The target was a polymerase nucleotidyl transferase domain-containing protein from Cyanobacteriota.

Target sequence: MEGSCPPTTSTVAAIRRRKRDQRIVLLRQQASALLMDHPNAHLWLFGSWARGDWDAFSDVDLLAIAPSRGEANRLAEAVLEAGMADDVLALSDQEWQERRTGDDPYWRAIGRDALRLSQP

Starting nanobody, numbered sequentially along the chain: DVQLVESGGGLVQAGGSLRVSCAASGRTFSDYSMGWFRQAPGKEREFVAAIYARDGATYYADSVKGRFTISRDSAKNTVYLQMNSLKPEDTAVYYCAAAGLTGRKYYDTESIYDYWGQGTQVTVSS

Predicted complex (target, then binder):
Amino acid sequence: MEGSCPPTTSTVAAIRRRKRDQRIVLLRQQASALLMDHPNAHLWLFGSWARGDWDAFSDVDLLAIAPSRGEANRLAEAVLEAGMADDVLALSDQEWQERRTGDDPYWRAIGRDALRLSQP
Amino acid sequence: DVQLVESGGGLVQAGGSLRVSCAASGRTFSDYSMGWFRQAPGKEREFVAAIYARDGATYYADSVKGRFTISRDSAKNTVYLQMNSLKPEDTAVYYCAAAGLTGRKYYDTESIYDYWGQGTQVTVSS
Repeated sequence: MEGSCPPTTSTVAAIRRRKRDQRIVLLRQQASALLMDHPNAHLWLFGSWARGDWDAFSDVDLLAIAPSRGEANRLAEAVLEAGMADDVLALSDQEWQERRTGDDPYWRAIGRDALRLSQP
Repeated sequence: DVQLVESGGGLVQAGGSLRVSCAASGRTFSDYSMGWFRQAPGKEREFVAAIYARDGATYYADSVKGRFTISRDSAKNTVYLQMNSLKPEDTAVYYCAAAGLTGRKYYDTESIYDYWGQGTQVTVSS
């Protein structure tokens, strides 16, 4: 039997990093399947899972981005219906670009931390 | 690209009622969830009420629950806040805001709202 020591701080970090990576792989697989029906749309992960400071009760927060707000809303509804995320923010491509490059510190932080779940 | 204009503010006696309105420009008004926030002198802006685009669900700050009602008229691209049983502490500038909210989180988070009106003053005298 492989020797087992109680987890150390560095071992806990490695376990957490592995769990986050596994969650992101799952989310990317779900995004790929779901986006087949939503042309020119894309999904981004934000919040604690994107930053790495998640815990067992953290929500999955996604951005649903599409050429128009209406298309983004339809993707957001599909995400919620599929149980992929707890909360979704829907933005048009233009709205997303404006928020991530603007002066609002909250949106600048999201833009800095957000992780694209779909291929460009 | 979305413009919001509030109206209907004014002076009202305590216990009275007032309805404020928010007219939105744009053919896609129904794509946005709408919120009302307020800011009293010397205080931070605070959440009052929200109505979701997707299902029409409504949310209220505890301080106004039971007294205020948010509603929307999509044909007129307008959201309303009906304020009943007004108290002096309801005195504030009331702001209308719009966002893409599809979950049950963030309805009271100011930074998530993309577009804001200029505000309308509501003053409740004792």

Every structure and outcome below reflects a computed prediction of the interface, and none was measured in a laboratory.

## Variant 1: Thr102→Val

Thr102, in the binder's CDR3 loop, only grazed target Val88 and Leu89. Its mutation to valine was predicted to be neutral, and the parent sequence stayed unchanged. Valine lay against Ala76, Glu77 and Leu80 on a target helix, but may have been too small to gain much there.

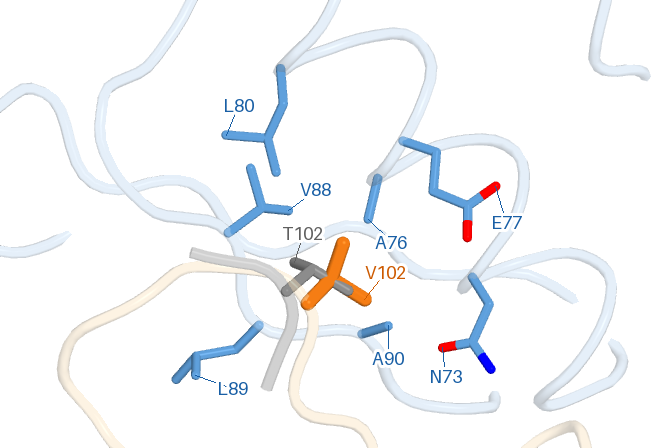
Thr102→Val near target Ala76, Glu77, Leu80 and Val88, with the old side chain gray, the new one orange and target residues blue. The close-ups each come from a single predicted structure, whose polar contacts are dashed; the text counts only contacts that most of the models share.

## Variant 2: Lys105→Tyr

Lys105 of CDR3 formed salt bridges with target Asp59 and Asp61 and rested against Asp87. Tyrosine here was expected to hurt and was not kept. The complex could not be modelled with confidence, plausibly because this acidic patch had lost its positive partner.

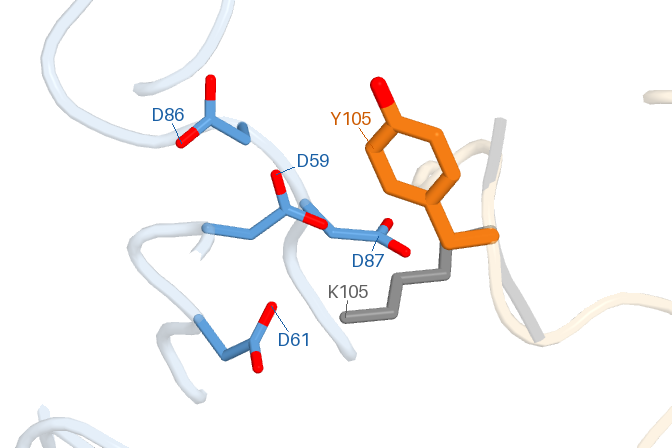
Lys105→Tyr beside target Asp59, Asp61 and Asp87.

## Variant 3: Ser111→Leu and Ile112→Val

Both original CDR3 residues touched the target's Tyr106. Ser111 also made a backbone hydrogen bond to target Trp107, and Ile112 contacted target Leu89. The two mutations together were predicted to be harmful and were dropped. No reliable binding arrangement emerged, so crowding by leucine could not be distinguished from poorer packing by the shorter valine.

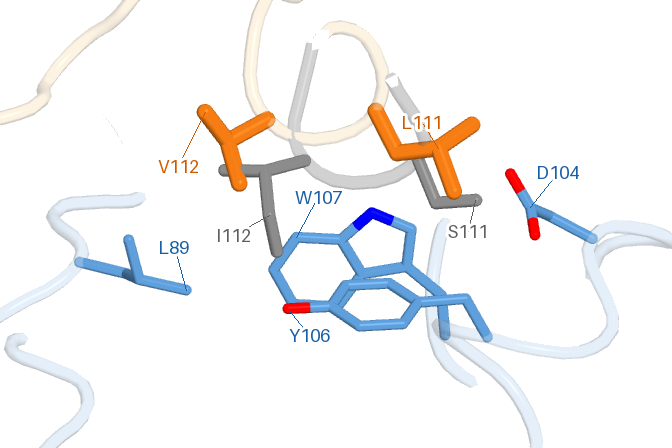
Ser111→Leu and Ile112→Val near target Leu89, Tyr106 and Trp107.

## Variant 4: Arg104→Gly and Asp114→Pro

In CDR3, Arg104 made a backbone hydrogen bond to target Asp87, while Asp114 formed salt bridges with target Arg69 and Arg99. This variant was predicted to be deleterious and was discarded. Its placement on the target was uncertain. Glycine loosens a backbone and proline restricts it, so either could have disturbed the loop.

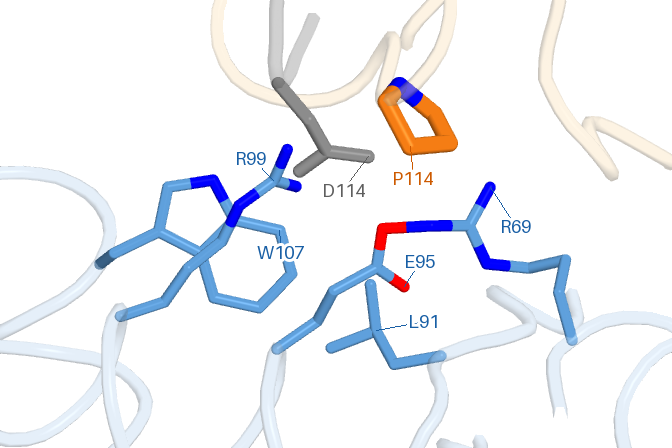
Asp114→Pro near target Arg69, Glu95 and Arg99.

## Variant 5: Thr102→Tyr and Tyr106→Phe

Whereas binder Thr102 made little contact, binder Tyr106 lay against target Phe46, Asp61 and Asp87 and hydrogen-bonded to Asp61. The double mutation was predicted to be highly beneficial, and the variant became the parent sequence.

Tyr102 spanned a target helix (Asn73, Ala76, Glu77, Leu80) and strand (Val88, Ala90), with a hydrogen bond to Asn73 and a backbone-to-backbone bond with Val88. Binder Phe106 kept its packing but lost the hydrogen bond. The broad contacts of Tyr102 suggested a reason for the gain, although neither mutation was tested alone.

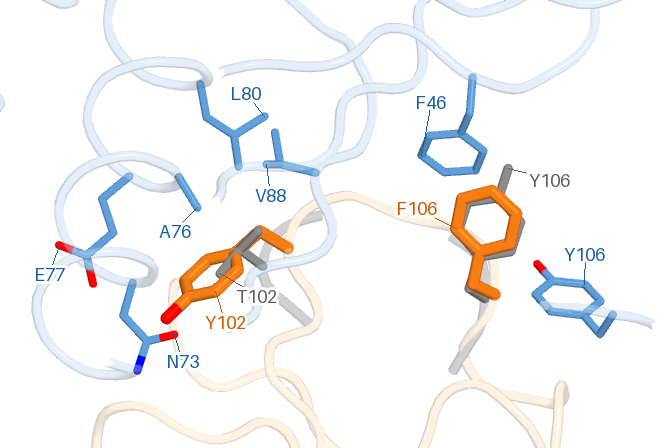
Thr102→Tyr and Tyr106→Phe with target Phe46, Asn73, Leu80 and Val88.

## Variant 6: Phe106→Asn

The ring of binder Phe106 sat against target Phe46, Asp61 and Asp87. Replacing it with asparagine was expected to hurt, so phenylalanine stayed. Asparagine merely brushed the target, and binder Tyr102 lost its bond to target Asn73 and some packing. A ring at position 106 probably helped seat the rest of the loop.

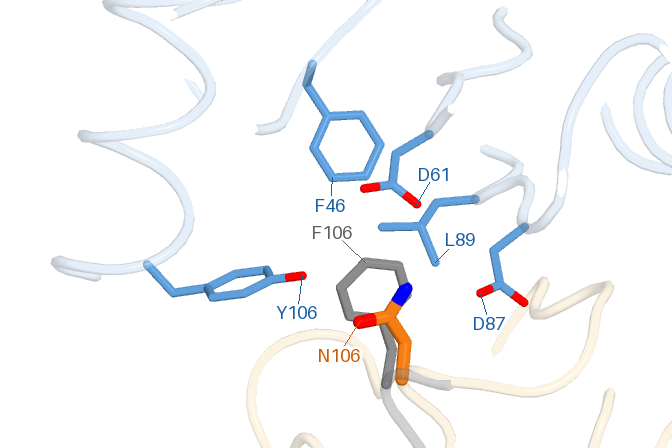
Phe106→Asn near target Phe46, Asp61 and Asp87.

## Variant 7: Phe106→Tyr and Asp114→Tyr

Binder Phe106 touched target Asp61 without hydrogen-bonding to it. Binder Asp114 paired with target Arg69 and Arg99 but lay near the like-charged Glu95. Tyrosine at both positions was predicted to be helpful, and both mutations entered the parent sequence.

Binder Tyr106 regained its bond to target Asp61 and also reached Leu89. Tyr114 packed against target Leu91 and Trp107, hydrogen-bonded to the backbone of Ala90, and used its own backbone to bond to Arg99. Binder Tyr32 gained a hydrogen bond to target Glu95. Together, these contacts and the relief of repulsion apparently outweighed the lost salt bridges.

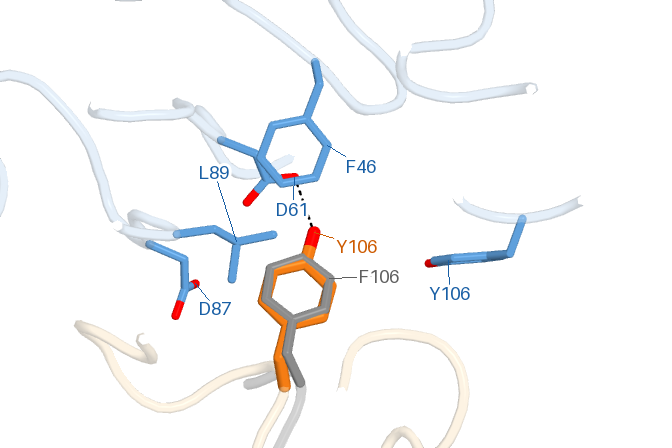
Phe106→Tyr beside target Phe46, Asp61 and Leu89.

## Variant 8: Arg54→Tyr

Arg54 of CDR2 rested against target Glu77. Its mutation to tyrosine was expected to help and was carried forward. The ring settled on target Leu80, and binder Tyr114 gained packing against target Arg99. Covering the nonpolar leucine may have been worth more than keeping a positive charge near the glutamate.

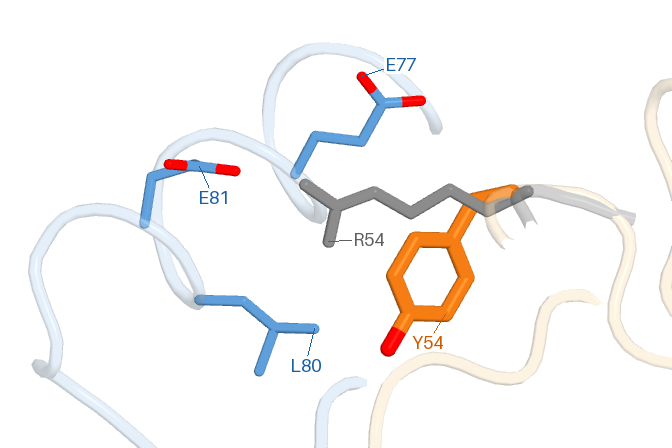
Arg54→Tyr beside target Glu77, Leu80 and Glu81.

## Variant 9: Tyr54→Pro and Gly103→Ala

Binder Tyr54 covered target Leu80, while Gly103 of CDR3 lightly touched target Leu80, Asp86 and Asp87. The pair of mutations was predicted to be very harmful and was rejected. Pro54 contacted target Glu77 instead of Leu80, Ala103 pressed on target Asp87, and binder Tyr102, Tyr106 and Tyr115 all lost some packing. Removal of the aromatic ring, backbone strain in either loop, or both could have been responsible.

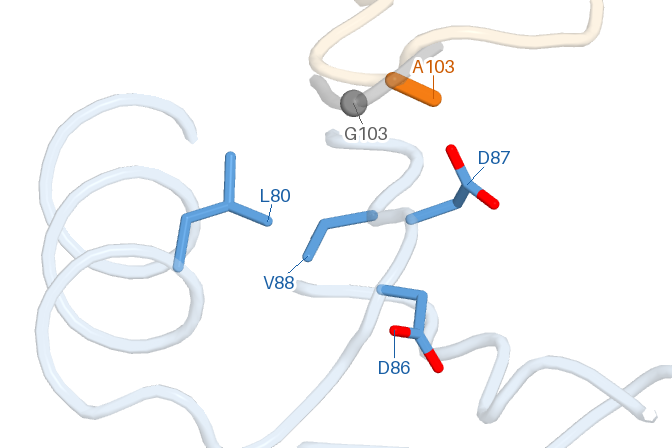
Gly103→Ala near target Leu80, Asp86 and Asp87.

## Variant 10: Asp31→Ser and Tyr114→Asp

Asp31 of CDR1 touched target Arg69 and made a backbone hydrogen bond to Asn73. Binder Tyr114 bonded to target Ala90 and lay against Leu91, Arg99 and Trp107. Predicted to be deleterious, this variant was set aside. Ser31 rested on target Asn73, and Asp114 recovered its salt bridges along with its unfavorable closeness to target Glu95. This comparison alone could not divide the cost between the mutations.

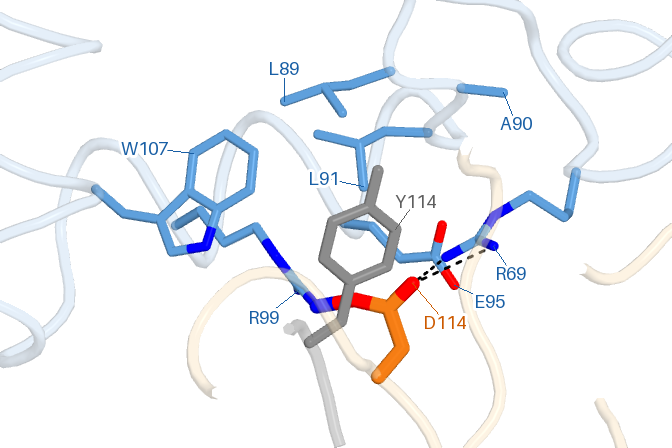
Tyr114→Asp among target Arg69, Leu91, Glu95 and Arg99.

## Variant 11: Tyr114→Asp

Here only binder Tyr114, with its contacts to target Ala90, Leu91, Arg99 and Trp107, was mutated. Aspartate was expected to hurt on its own too, and tyrosine was retained. Salt bridges to target Arg69 and Arg99 returned, but the ring's contacts vanished, and binder Tyr32 and Tyr115 lost interactions with target Glu95. Despite its arginines, the site seemed to prefer aromatic packing to a negative charge.

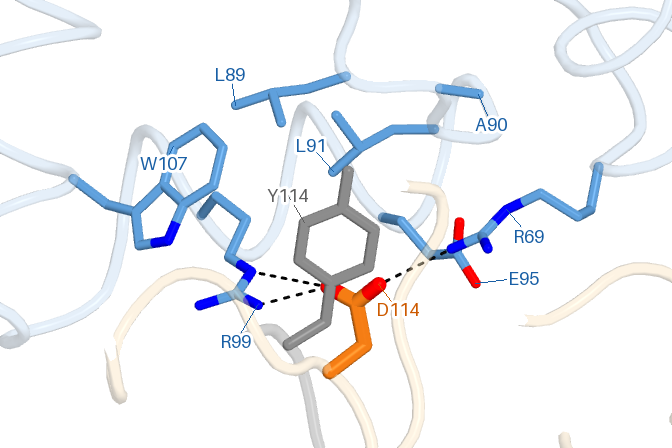
Tyr114→Asp with target Ala90, Leu91, Glu95 and Trp107.

## Variant 12: Tyr54→Ala and Tyr114→Glu

These mutations removed the binder rings lying on target Leu80 and on target Leu91 and Trp107, respectively. The combination was predicted to be strongly deleterious and was not adopted. Ala54 scarcely reached target Glu77, while Glu114 formed a salt bridge with target Arg69 but sat near Glu95. Losing two packed rings probably compounded the charge repulsion.

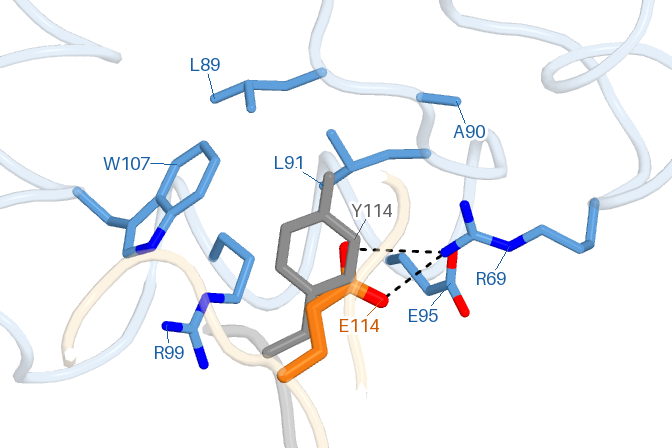
Tyr114→Glu near target Arg69, Leu91 and Glu95.

## Variant 13: Ile112→Phe

Binder Ile112 nestled among target Leu89, Tyr106 and Trp107. Phenylalanine was predicted to be harmless but offered no advantage, so isoleucine remained. The larger side chain also reached target Phe46 and Ile110. However, binder Tyr106 lost its packing on target Leu89, as did binder Tyr114 on target Trp107, which may have cancelled the gain.

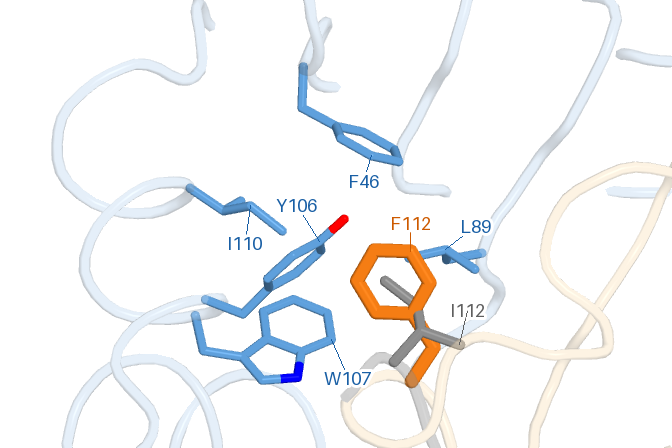
Ile112→Phe among target Phe46, Leu89, Tyr106 and Trp107.

## Variant 14: Asp55→Asn

Asp55 of CDR2 had no consistent contact with the target. Its mutation to asparagine was predicted to be beneficial and joined the parent sequence. Asn55 made no lasting contact either, so direct interactions did not explain the result. Removing a negative charge from a loop near acidic target residues was one possible cause.

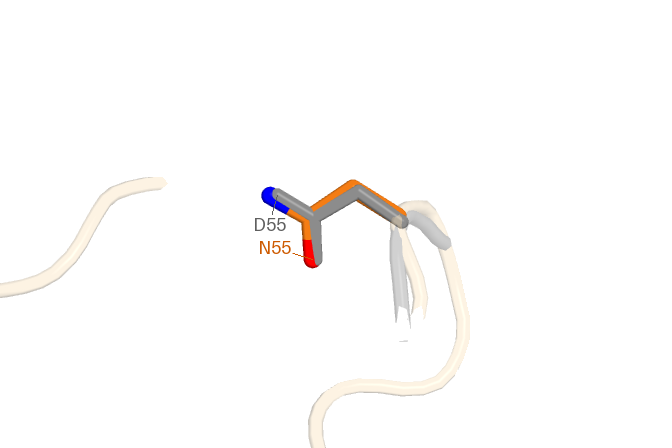
Asp55→Asn, with no target residue close enough to be drawn.

## Variant 15: Gly100→Asp and Thr109→Asn

In CDR3, Gly100 shared a backbone-to-backbone hydrogen bond with target Ala90, and Thr109 touched the target's Tyr106. Mutating both was expected to hurt badly, and the parent sequence was kept. Asp100 formed salt bridges with target Arg69 and Arg99 and contacted Leu91, while Asn109 made no steady contact. Binder Tyr114 lost its hold on target Ala90 and Leu91, suggesting that aspartate competed for its space, although the two mutations were not separated.

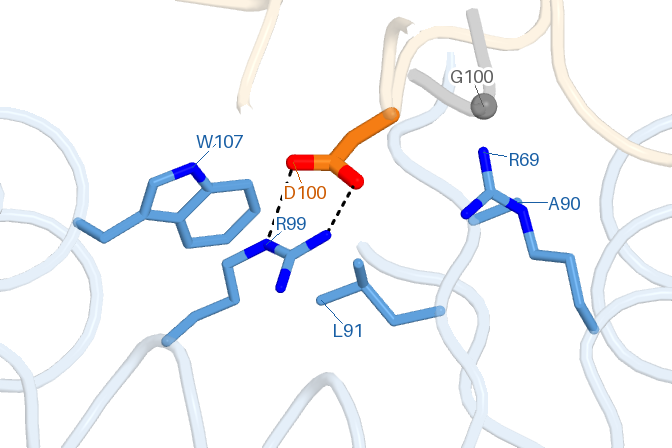
Gly100→Asp near target Arg69, Ala90, Leu91 and Arg99.

## The final design

Variant 14 was the best overall, with a confidently modelled interface that was predicted to be far better than the starting one. It carried Arg54→Tyr, Asp55→Asn, Thr102→Tyr and Asp114→Tyr, while binder position 106 had returned to its original tyrosine.

Final sequence: DVQLVESGGGLVQAGGSLRVSCAASGRTFSDYSMGWFRQAPGKEREFVAAIYAYNGATYYADSVKGRFTISRDSAKNTVYLQMNSLKPEDTAVYYCAAAGLYGRKYYDTESIYYYWGQGTQVTVSS

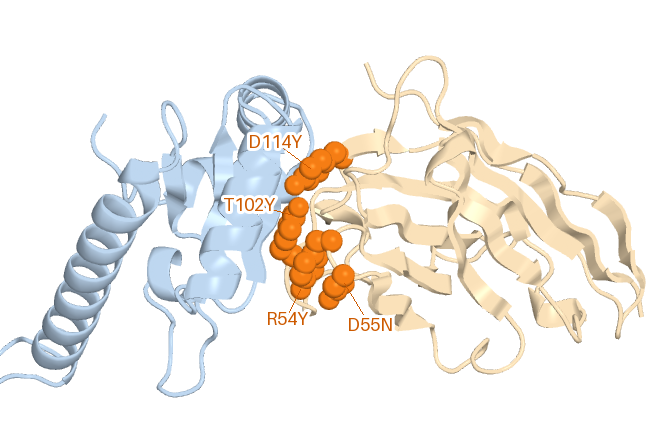
The final complex, with the target pale blue, the binder pale orange and side chains that differ from the start as orange spheres.

For this target, the predictions favored an interface carried mainly by aromatic residues in CDR3. Tyr102 bridged a target helix and strand, a ring at binder position 106 met target Phe46, and Tyr114 lay against target Leu91 and Trp107. They also favored a positive charge at binder position 105, facing target Asp59 and Asp61, and accepted either isoleucine or phenylalanine at binder position 112. In CDR2, they preferred tyrosine at 54, over target Leu80, and uncharged asparagine at 55.

The changes to avoid were tyrosine at binder position 105, the small polar asparagine at 106, and an acid at 114, even though it made salt bridges. Replacing Gly100 or Gly103, introducing proline at 54 or 114, and combining Leu111 with Val112 also looked risky, though these were tested only in double mutants.